Target, a beta-1,4-galactosyltransferase from Halobacteria: MIFGTVGTHDQSFNRLLAGLDELADDYDEIVAQVGHSTYRPEHIQWFDFVSESKINEYYQNASVVVGHAGAGTILTALSYRKPLVLMPRRKQYDEHLDNHQLELTEALRDRDDVFVVANVDDLKGAIDKALAHTPTTSESAGELATYLSANIDQMVD

Starting design, an 86-residue minibinder: MKLKSAVALIIIEQALKNLNEKEKSQFGSLVLYYVDEGDADSDEEFYELLNEKLSIIANSSNVSEEMEETASEIKEQIKELKEQLQ

Predicted complex (target, then binder):
């Protein structure tokens, strides 16, 4: 199962949802959390909101998580050791009030269990790479601290 | 990089390093809401709100010792980060 999620953010992320919906015939099962988004998938299974325990079941049962780059989504997917395809929400598309999700994806890009896409055209390729991913014994805890130290001057701007 | 992005990365790193799966879910629900959905008007307001929530966790009897220690460590790292930006 591929679990797609746009989280519970109040702005729509219809680009990701429409992209997943177009892939319905390429995979055995896609289930998407649409949250507050206005797009309603025509070909994949979807839901808007469920309990926290039910959400965790979707993460646990996923072979790949495909999501927006919300901090909560990232933590949950990596906690269950799931390959994670991330498409960041963009301010220019009215998907978020700022571009902080781009900053999160840039910091995580070098992980072997994270696959960042900017455009829906790259979504299938990223999902296929994530499905083929063999987990390594990666302990990435120190890598984020190193990343932050190397980029401290950019944080003052 | 915005303060909230740097803070999100600190939280993710420390939770992944120190907490089990149930603790990570519980910790995320308590703290990452303010990163993902928060509407603080300034970096200073964001820091104050987040520091308050982390202090509640660090002193709570309703969470695991690992969660208390992780919240305390995150508070210190964010304080150090904020001092470097000043």
């Amino acid at each position: 199962m591929i679990f797609g999620t746009v989280g519970t953010h109040d702005q729509s992320f219809n680009r990701l949802l429409a992209g997943l919906d177009e892939l319905a015939d390429d995979y055995d099962e896609i289930v998407a959390q649409v949250g507050h988004s206005t797009y309603r998938p025509e070909h994949i299974q979807w839901f808007d909101f469920v309990s926290e325990s039910k959400i965790n079941e979707y993460y646990q049962n996923a072979s790949v998580v495909v999501g927006h780059a919300g901090a909560g989504t990232i933590l949950t997917a990596l906690s269950y050791r799931k390959p994670l395809v991330l498409m960041p929400r963009r301010k220019q598309y009215d998907e978020h009030l700022d571009n902080h999700q781009l900053e999160l994806t840039e910091a995580l890009r070098d992980r072997d269990d994270v696959f960042v896409v900017a455009n829906v055209d790259d979504l299938k390729g990223a999902i296929d790479k994530a499905l083929a991913h063999t987990p390594t014994t990666s302990e990435s805890a120190g890598e984020l601290a190193t990343y932050l130290s190397a980029n401290i001057d950019q944080m003052v701007d | 990089m915005k303060l909230k992005s740097a803070v999100a990365l600190i939280i993710i790193e420390q939770a992944l390093k120190n907490l089990n799966e149930k603790e990570k879910s519980q910790f995320g629900s308590l703290v990452l809401y303010y990163v993902d959905e928060g509407d603080a008007d300034s970096d200073e307001e964001f820091y104050e709100l987040l520091n308050e929530k982390l202090s509640i966790i660090a002193n709570s009897s309703n969470v695991s010792e690992e969660m208390e220690e992780t919240a305390s460590e995150i508070k210190e790292q964010i304080k150090e980060l904020k001092e470097q930006l000043q």

The site is mostly helical. The binder's first helix lies across a hydrophobic surface that includes target L75, L104, L144 and L148. Its second helix follows the target from G70 to Y80, the next loop reaches target H9, and its fourth helix meets target I152 and M155. All structures and binding outcomes here are computed, and none is measured. Swapped residues always belong to the binder, and the residues they touch to the target.

## Trial 1: L16->Y/V35->F

L16, in the first helix, packs against target L75 and L78, while V35, in the second, only grazes H100. The variant ranks far lower than the starting design, and the model finds no reliable pose for it. Both swaps add aromatic bulk, and tyrosine may fit poorly where leucine meets other leucines.

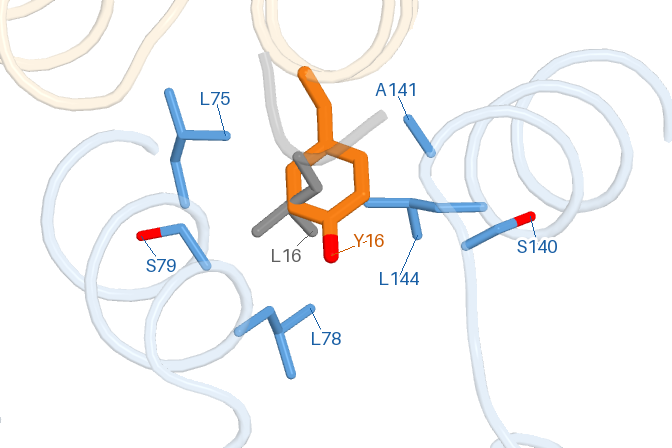
L16->Y near target L75 and L78, with the old side chain gray, the new one orange and target residues blue. Each close-up shows one of several predicted models, with close polar atoms joined by dashes; the description keeps to bonds found in a majority of the models.

## Trial 2: L16->A/E37->Q

L16 again starts against L75 and L78, and the loop residue E37 hydrogen-bonds to target H9. By the model, this design is far less likely to bind, and its placement is uncertain. Alanine would leave the leucine patch underfilled and glutamine removes a charge, so either could be responsible.

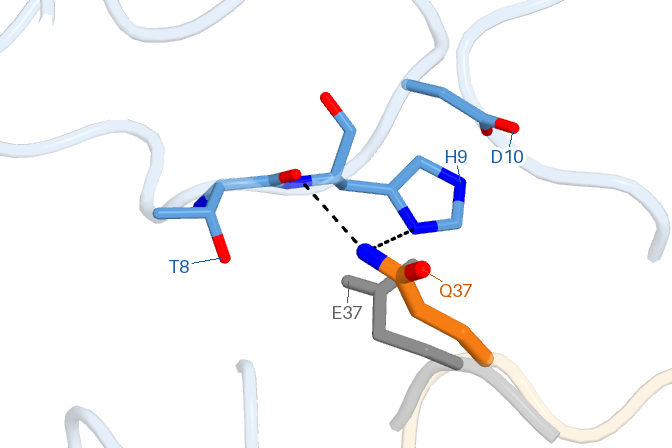
E37->Q beside target T8, H9 and D10.

## Trial 3: S5->W/Q84->R

S5, early in the first helix, hydrogen-bonds to target E103, and Q84, in the fourth, brushes I152. The pair ranks far lower, with no dependable pose. Tryptophan probably crowds a spot suited to a small polar group, though arginine also brings a charge near a hydrophobic surface.

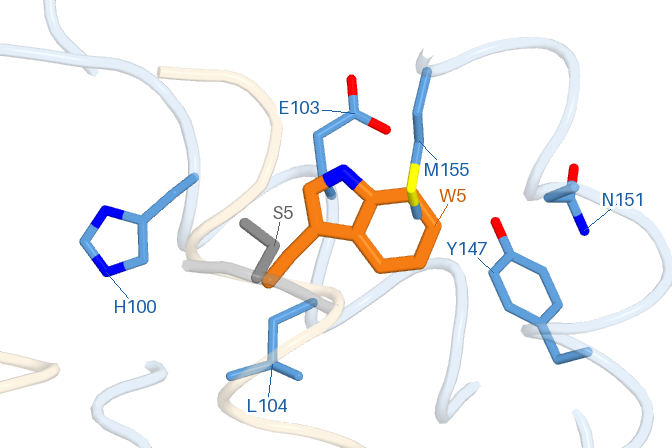
S5->W among target H100, E103, L104 and M155.

## Trial 4: A15->S/S25->L

A15, in the first helix, rests on target L75, and S25, in the second, hydrogen-bonds to E52. The design ranks higher and becomes the running best, with both swaps carried forward. S15 stays against L75, while L25 trades the polar bond for packing on T76 and Y80. Binder E37 also gains a bond to the H9 backbone. The added nonpolar contact is a plausible cause, but neither swap is tried alone.

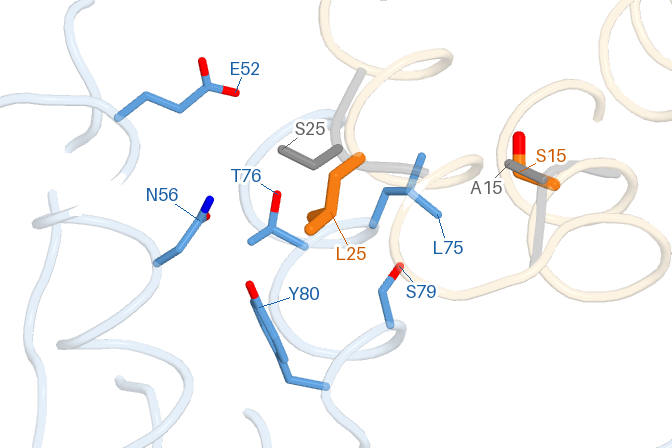
S25->L and A15->S with target E52, L75, T76 and Y80.

## Trial 5: L9->F/E37->D

L9, in the first helix, sits among target L104, A107, L144 and L148, and E37 bonds to the side chain and backbone of H9. The model rates the variant far less likely to bind than the running best and cannot place it confidently. A rigid ring may not fit leucine's pocket, and aspartate keeps the charge but has less reach.

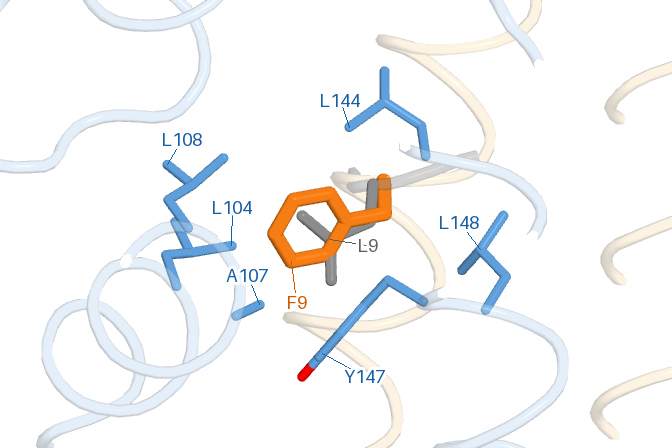
L9->F among target L104, A107, L144 and L148.

## Trial 6: I12->T/E37->R

I12, in the first helix, packs on target A71 and I74, and E37 holds H9. This combination ranks far lower and yields no trustworthy pose. Threonine puts a hydroxyl into a nonpolar contact and arginine reverses the loop residue's charge, and their effects cannot be separated.

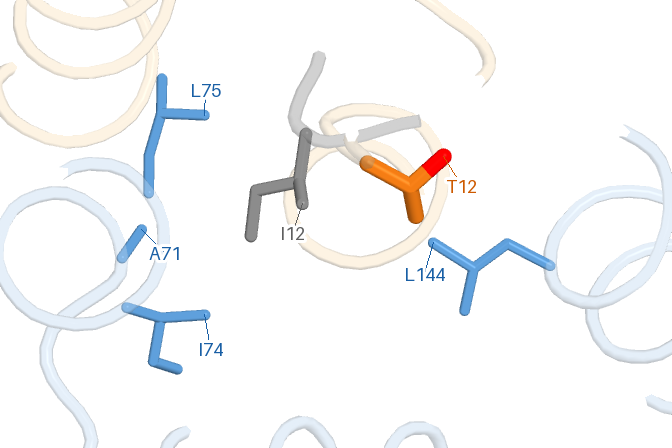
I12->T near target A71 and I74, with the variant laid onto the earlier design's pose.

## Trial 7: D36->S/L81->P

D36, at the end of the second helix, lies against target G70 and A71 and bonds to the backbone of A71 and G72. L81, in the fourth helix, covers I152 and M155. Binding is far less likely by the model, which settles on no clear pose. Serine may be too short for those backbone bonds, and proline tends to disrupt a helix.

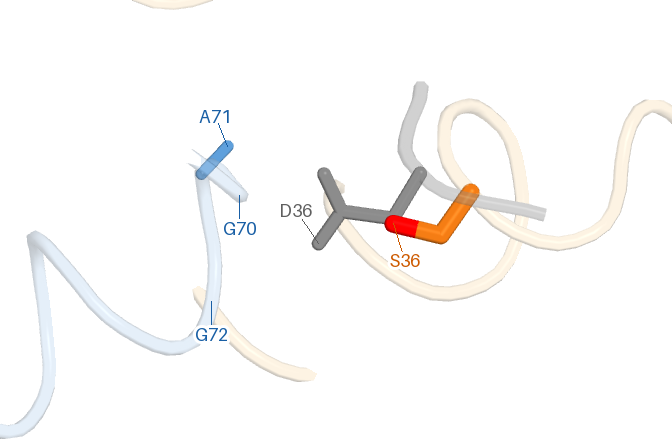
D36->S near target G70, A71 and G72, with the variant laid onto the earlier design's pose.

## Trial 8: L9->Y/L16->E

L9 occupies the pocket around target L104 and L144, and L16 covers L75 and L78. The result ranks far lower, without a reliable placement. Both swaps bring polar groups onto hydrophobic surfaces. Together with the earlier trials, this suggests that both positions prefer leucine's size and nonpolar character.

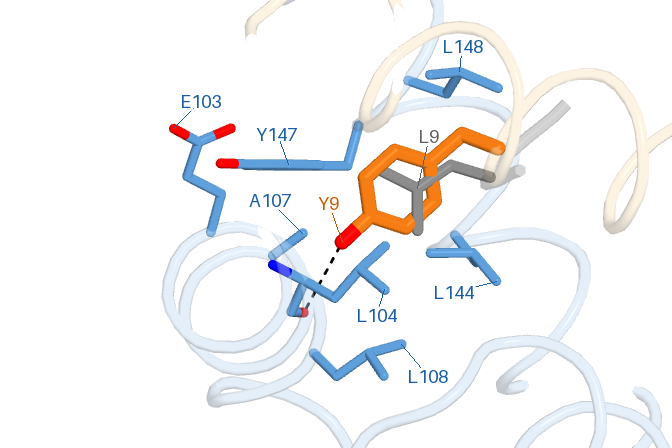
L9->Y among target L104, L108, L144 and L148.

## Trial 9: E21->K/E37->Y

E21, in the second helix, leans on target Y80, and E37 bonds to H9. By the model, the variant is far less likely to bind. Yet K21 still touches Y80, and Y37 packs against and hydrogen-bonds to both T8 and H9. The contacts do not explain the drop.

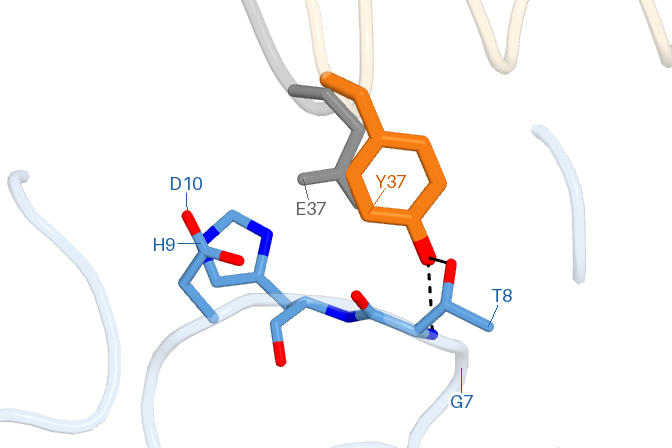
E37->Y beside target T8 and H9.

## Trial 10: E13->S/L25->H

E13, in the first helix, packs on target L144 and A145 and bonds to the A145 backbone, while L25 lies on T76 and Y80. The design ranks far lower. S13 keeps the backbone bond, touches L148 and bonds to S149, and H25 bonds to N56 and Y80. Elsewhere binder E37 gains T8, but binder K2, K17 and L81 lose contact with D98, A141 and I152, respectively. The new hydrogen bonds may not repay the lost packing.

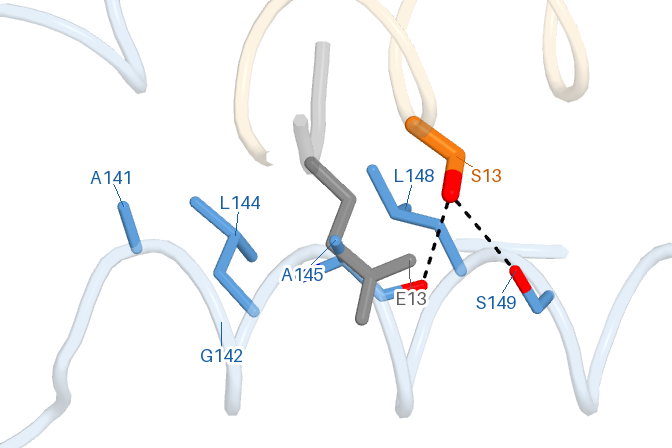
E13->S near target L144, A145, L148 and S149.

## Trial 11: E21->L/E80->Q

E21 rests on target Y80, whereas the binder's own E80, in the fourth helix, has no stable contact with the target. The variant ranks far higher and becomes the running best, keeping both swaps. L21 packs against S79 as well as Y80, and binder K2 now packs on E103. Q80 still has no lasting contact. Leucine probably suits the tyrosine ring better than glutamate or lysine does, although removing the charge at binder position 80 may also help.

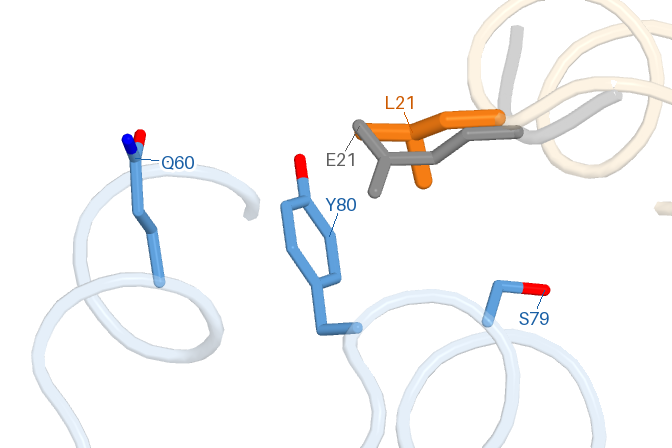
E21->L next to target S79 and Y80.

## Trial 12: K24->Q/D36->N

K24, in the second helix, touches target S79, and D36 bonds to the backbone of A71 and G72. The model finds this pair far less likely to bind. Q24 adds a hydrogen bond to S79, but N36 loses the backbone bonds and merely skims H100. Binder A6 also leaves M155, and E37 loses its bond to H9. The likeliest cause is position 36, where a carboxylate seems better suited than an amide to the backbone at the start of a target helix.

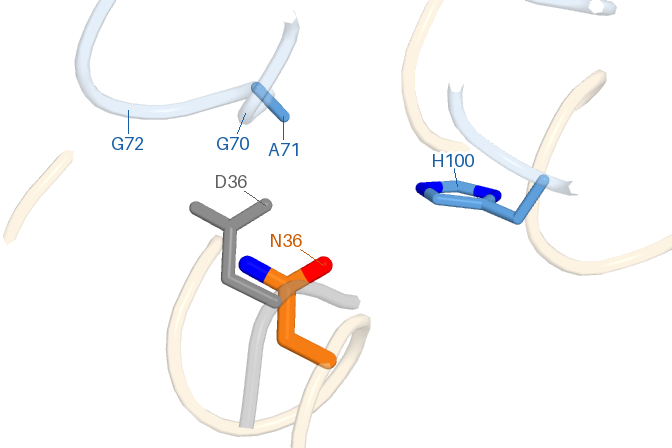
D36->N with target G70, A71, G72 and H100.

## Trial 13: I12->P/D36->E

I12 contacts target A71 and I74, and D36 grips the backbone of A71 and G72. The variant ranks far lower, and its pose is unresolved. Glutamate may be too long for aspartate's geometry, but a proline inside the first helix could account for the result by itself.

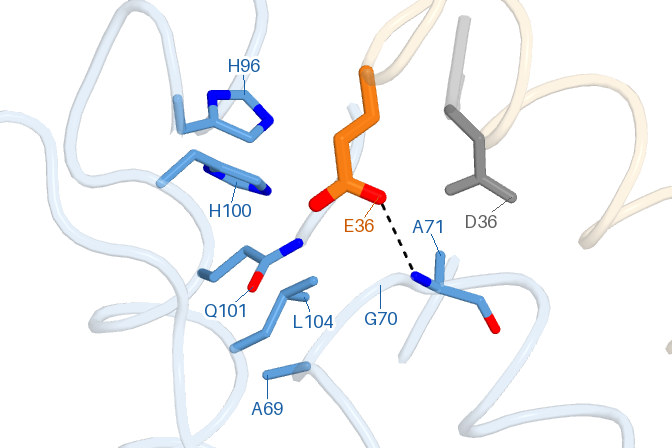
D36->E near target G70, A71 and H100.

## Trial 14: K24->R/L25->A

K24 lies against target S79, and L25 against T76 and Y80. Binding becomes far less likely, by the model. R24 gains a hydrogen bond to S79, while A25 loses leucine's packing and hardly reaches E52. That loss is the probable cause, since designs with serine or histidine at position 25 also rank below their leucine counterparts.

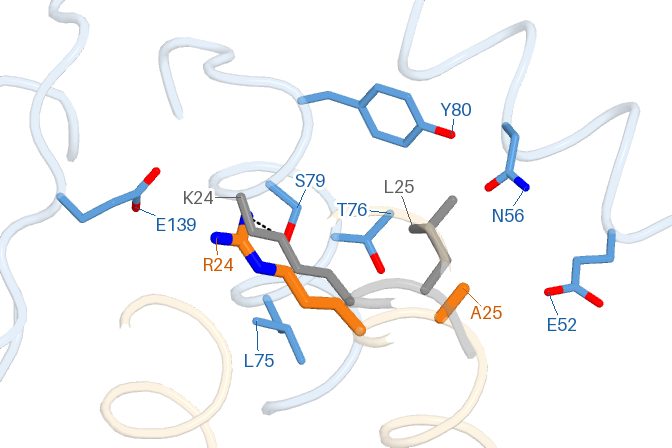
K24->R and L25->A with target E52, T76, S79 and Y80.

## Trial 15: L21->F/E37->K

L21 covers target S79 and Y80, and E37 bonds to H9. The design ranks far lower. F21 keeps the same partners, and K37 leaves H9 for the T8 backbone and a salt bridge with D10. Binder L9 shifts from L108 to L148, while binder E13 and L32 pick up A145 and G72. These contacts offer no clear explanation, though every pair that replaces E37 has ranked far lower.

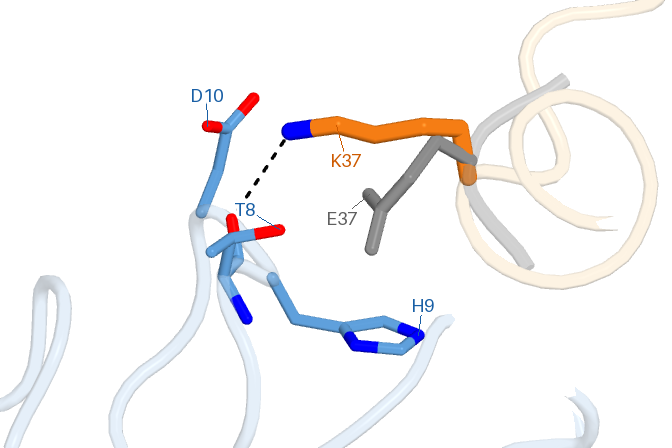
E37->K beside target T8, H9 and D10.

## Trial 16: S29->R/L32->K

Both positions are in the second helix, where S29 by now has no consistent target contact and L32 packs on target A71 and L75. By the model, the variant is more likely to bind, and it becomes the running best. R29 forms a salt bridge with E52, and K32 hydrogen-bonds to T8. Binder V31 now touches A71, S5 gains a bond to H100, E37 moves from H9 to T8, and K2 stops packing on E103. Long basic side chains plausibly help by reaching polar partners at the site's edge, though the credit cannot be divided.

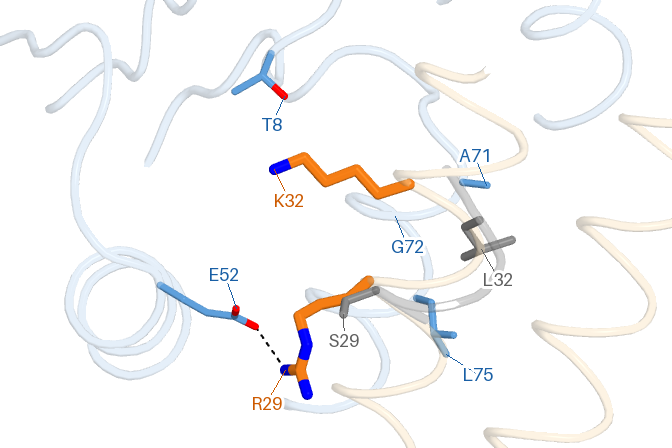
L32->K and S29->R with target T8, E52, A71 and L75.

## What the predictions favor

The best design overall carries A15->S/E21->L/S25->L/S29->R/L32->K/E80->Q. It ranks far higher than the start, and its predicted interface is confident.

Final design: MKLKSAVALIIIEQSLKNLNLKEKLQFGRLVKYYVDEGDADSDEEFYELLNEKLSIIANSSNVSEEMEETASEIKEQIKQLKEQLQ

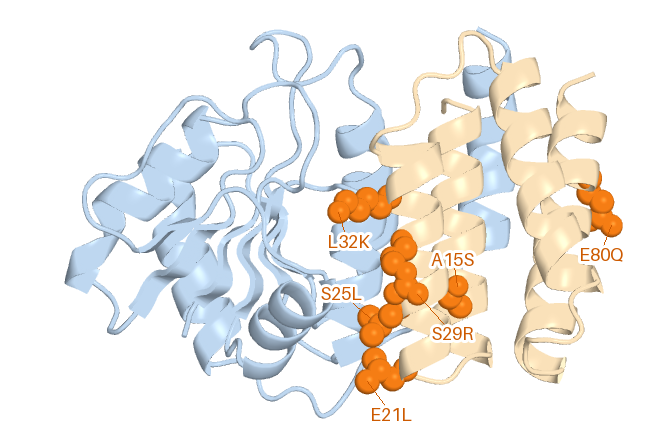
The whole final complex, with the target pale blue, the binder pale orange and side chains that differ from the start as orange spheres.

Every trial pairs two swaps, so preferences at single positions are inferences. The predictions favor an aliphatic core, with binder L9 against target L104, L108 and L144, I12 against A71 and I74, and L16 against L75 and L78. Binder L21 and L25 extend that packing around target Y80, and L81 and L85 cover target M155.

Around this core, they favor a small polar residue at binder position 5 for target E103, aspartate at 36 for the backbone of A71 and G72, and glutamate at 37 near T8 and H9. Arginine at 29 facing target E52 and lysine at 32 facing T8 are favored as a pair.

The swaps to avoid are those that put aromatic, polar or undersized side chains at binder positions 9, 12 and 16, place proline in a helix, or replace D36 or E37. Extra hydrogen bonds do not appear to make up for lost packing or backbone contacts.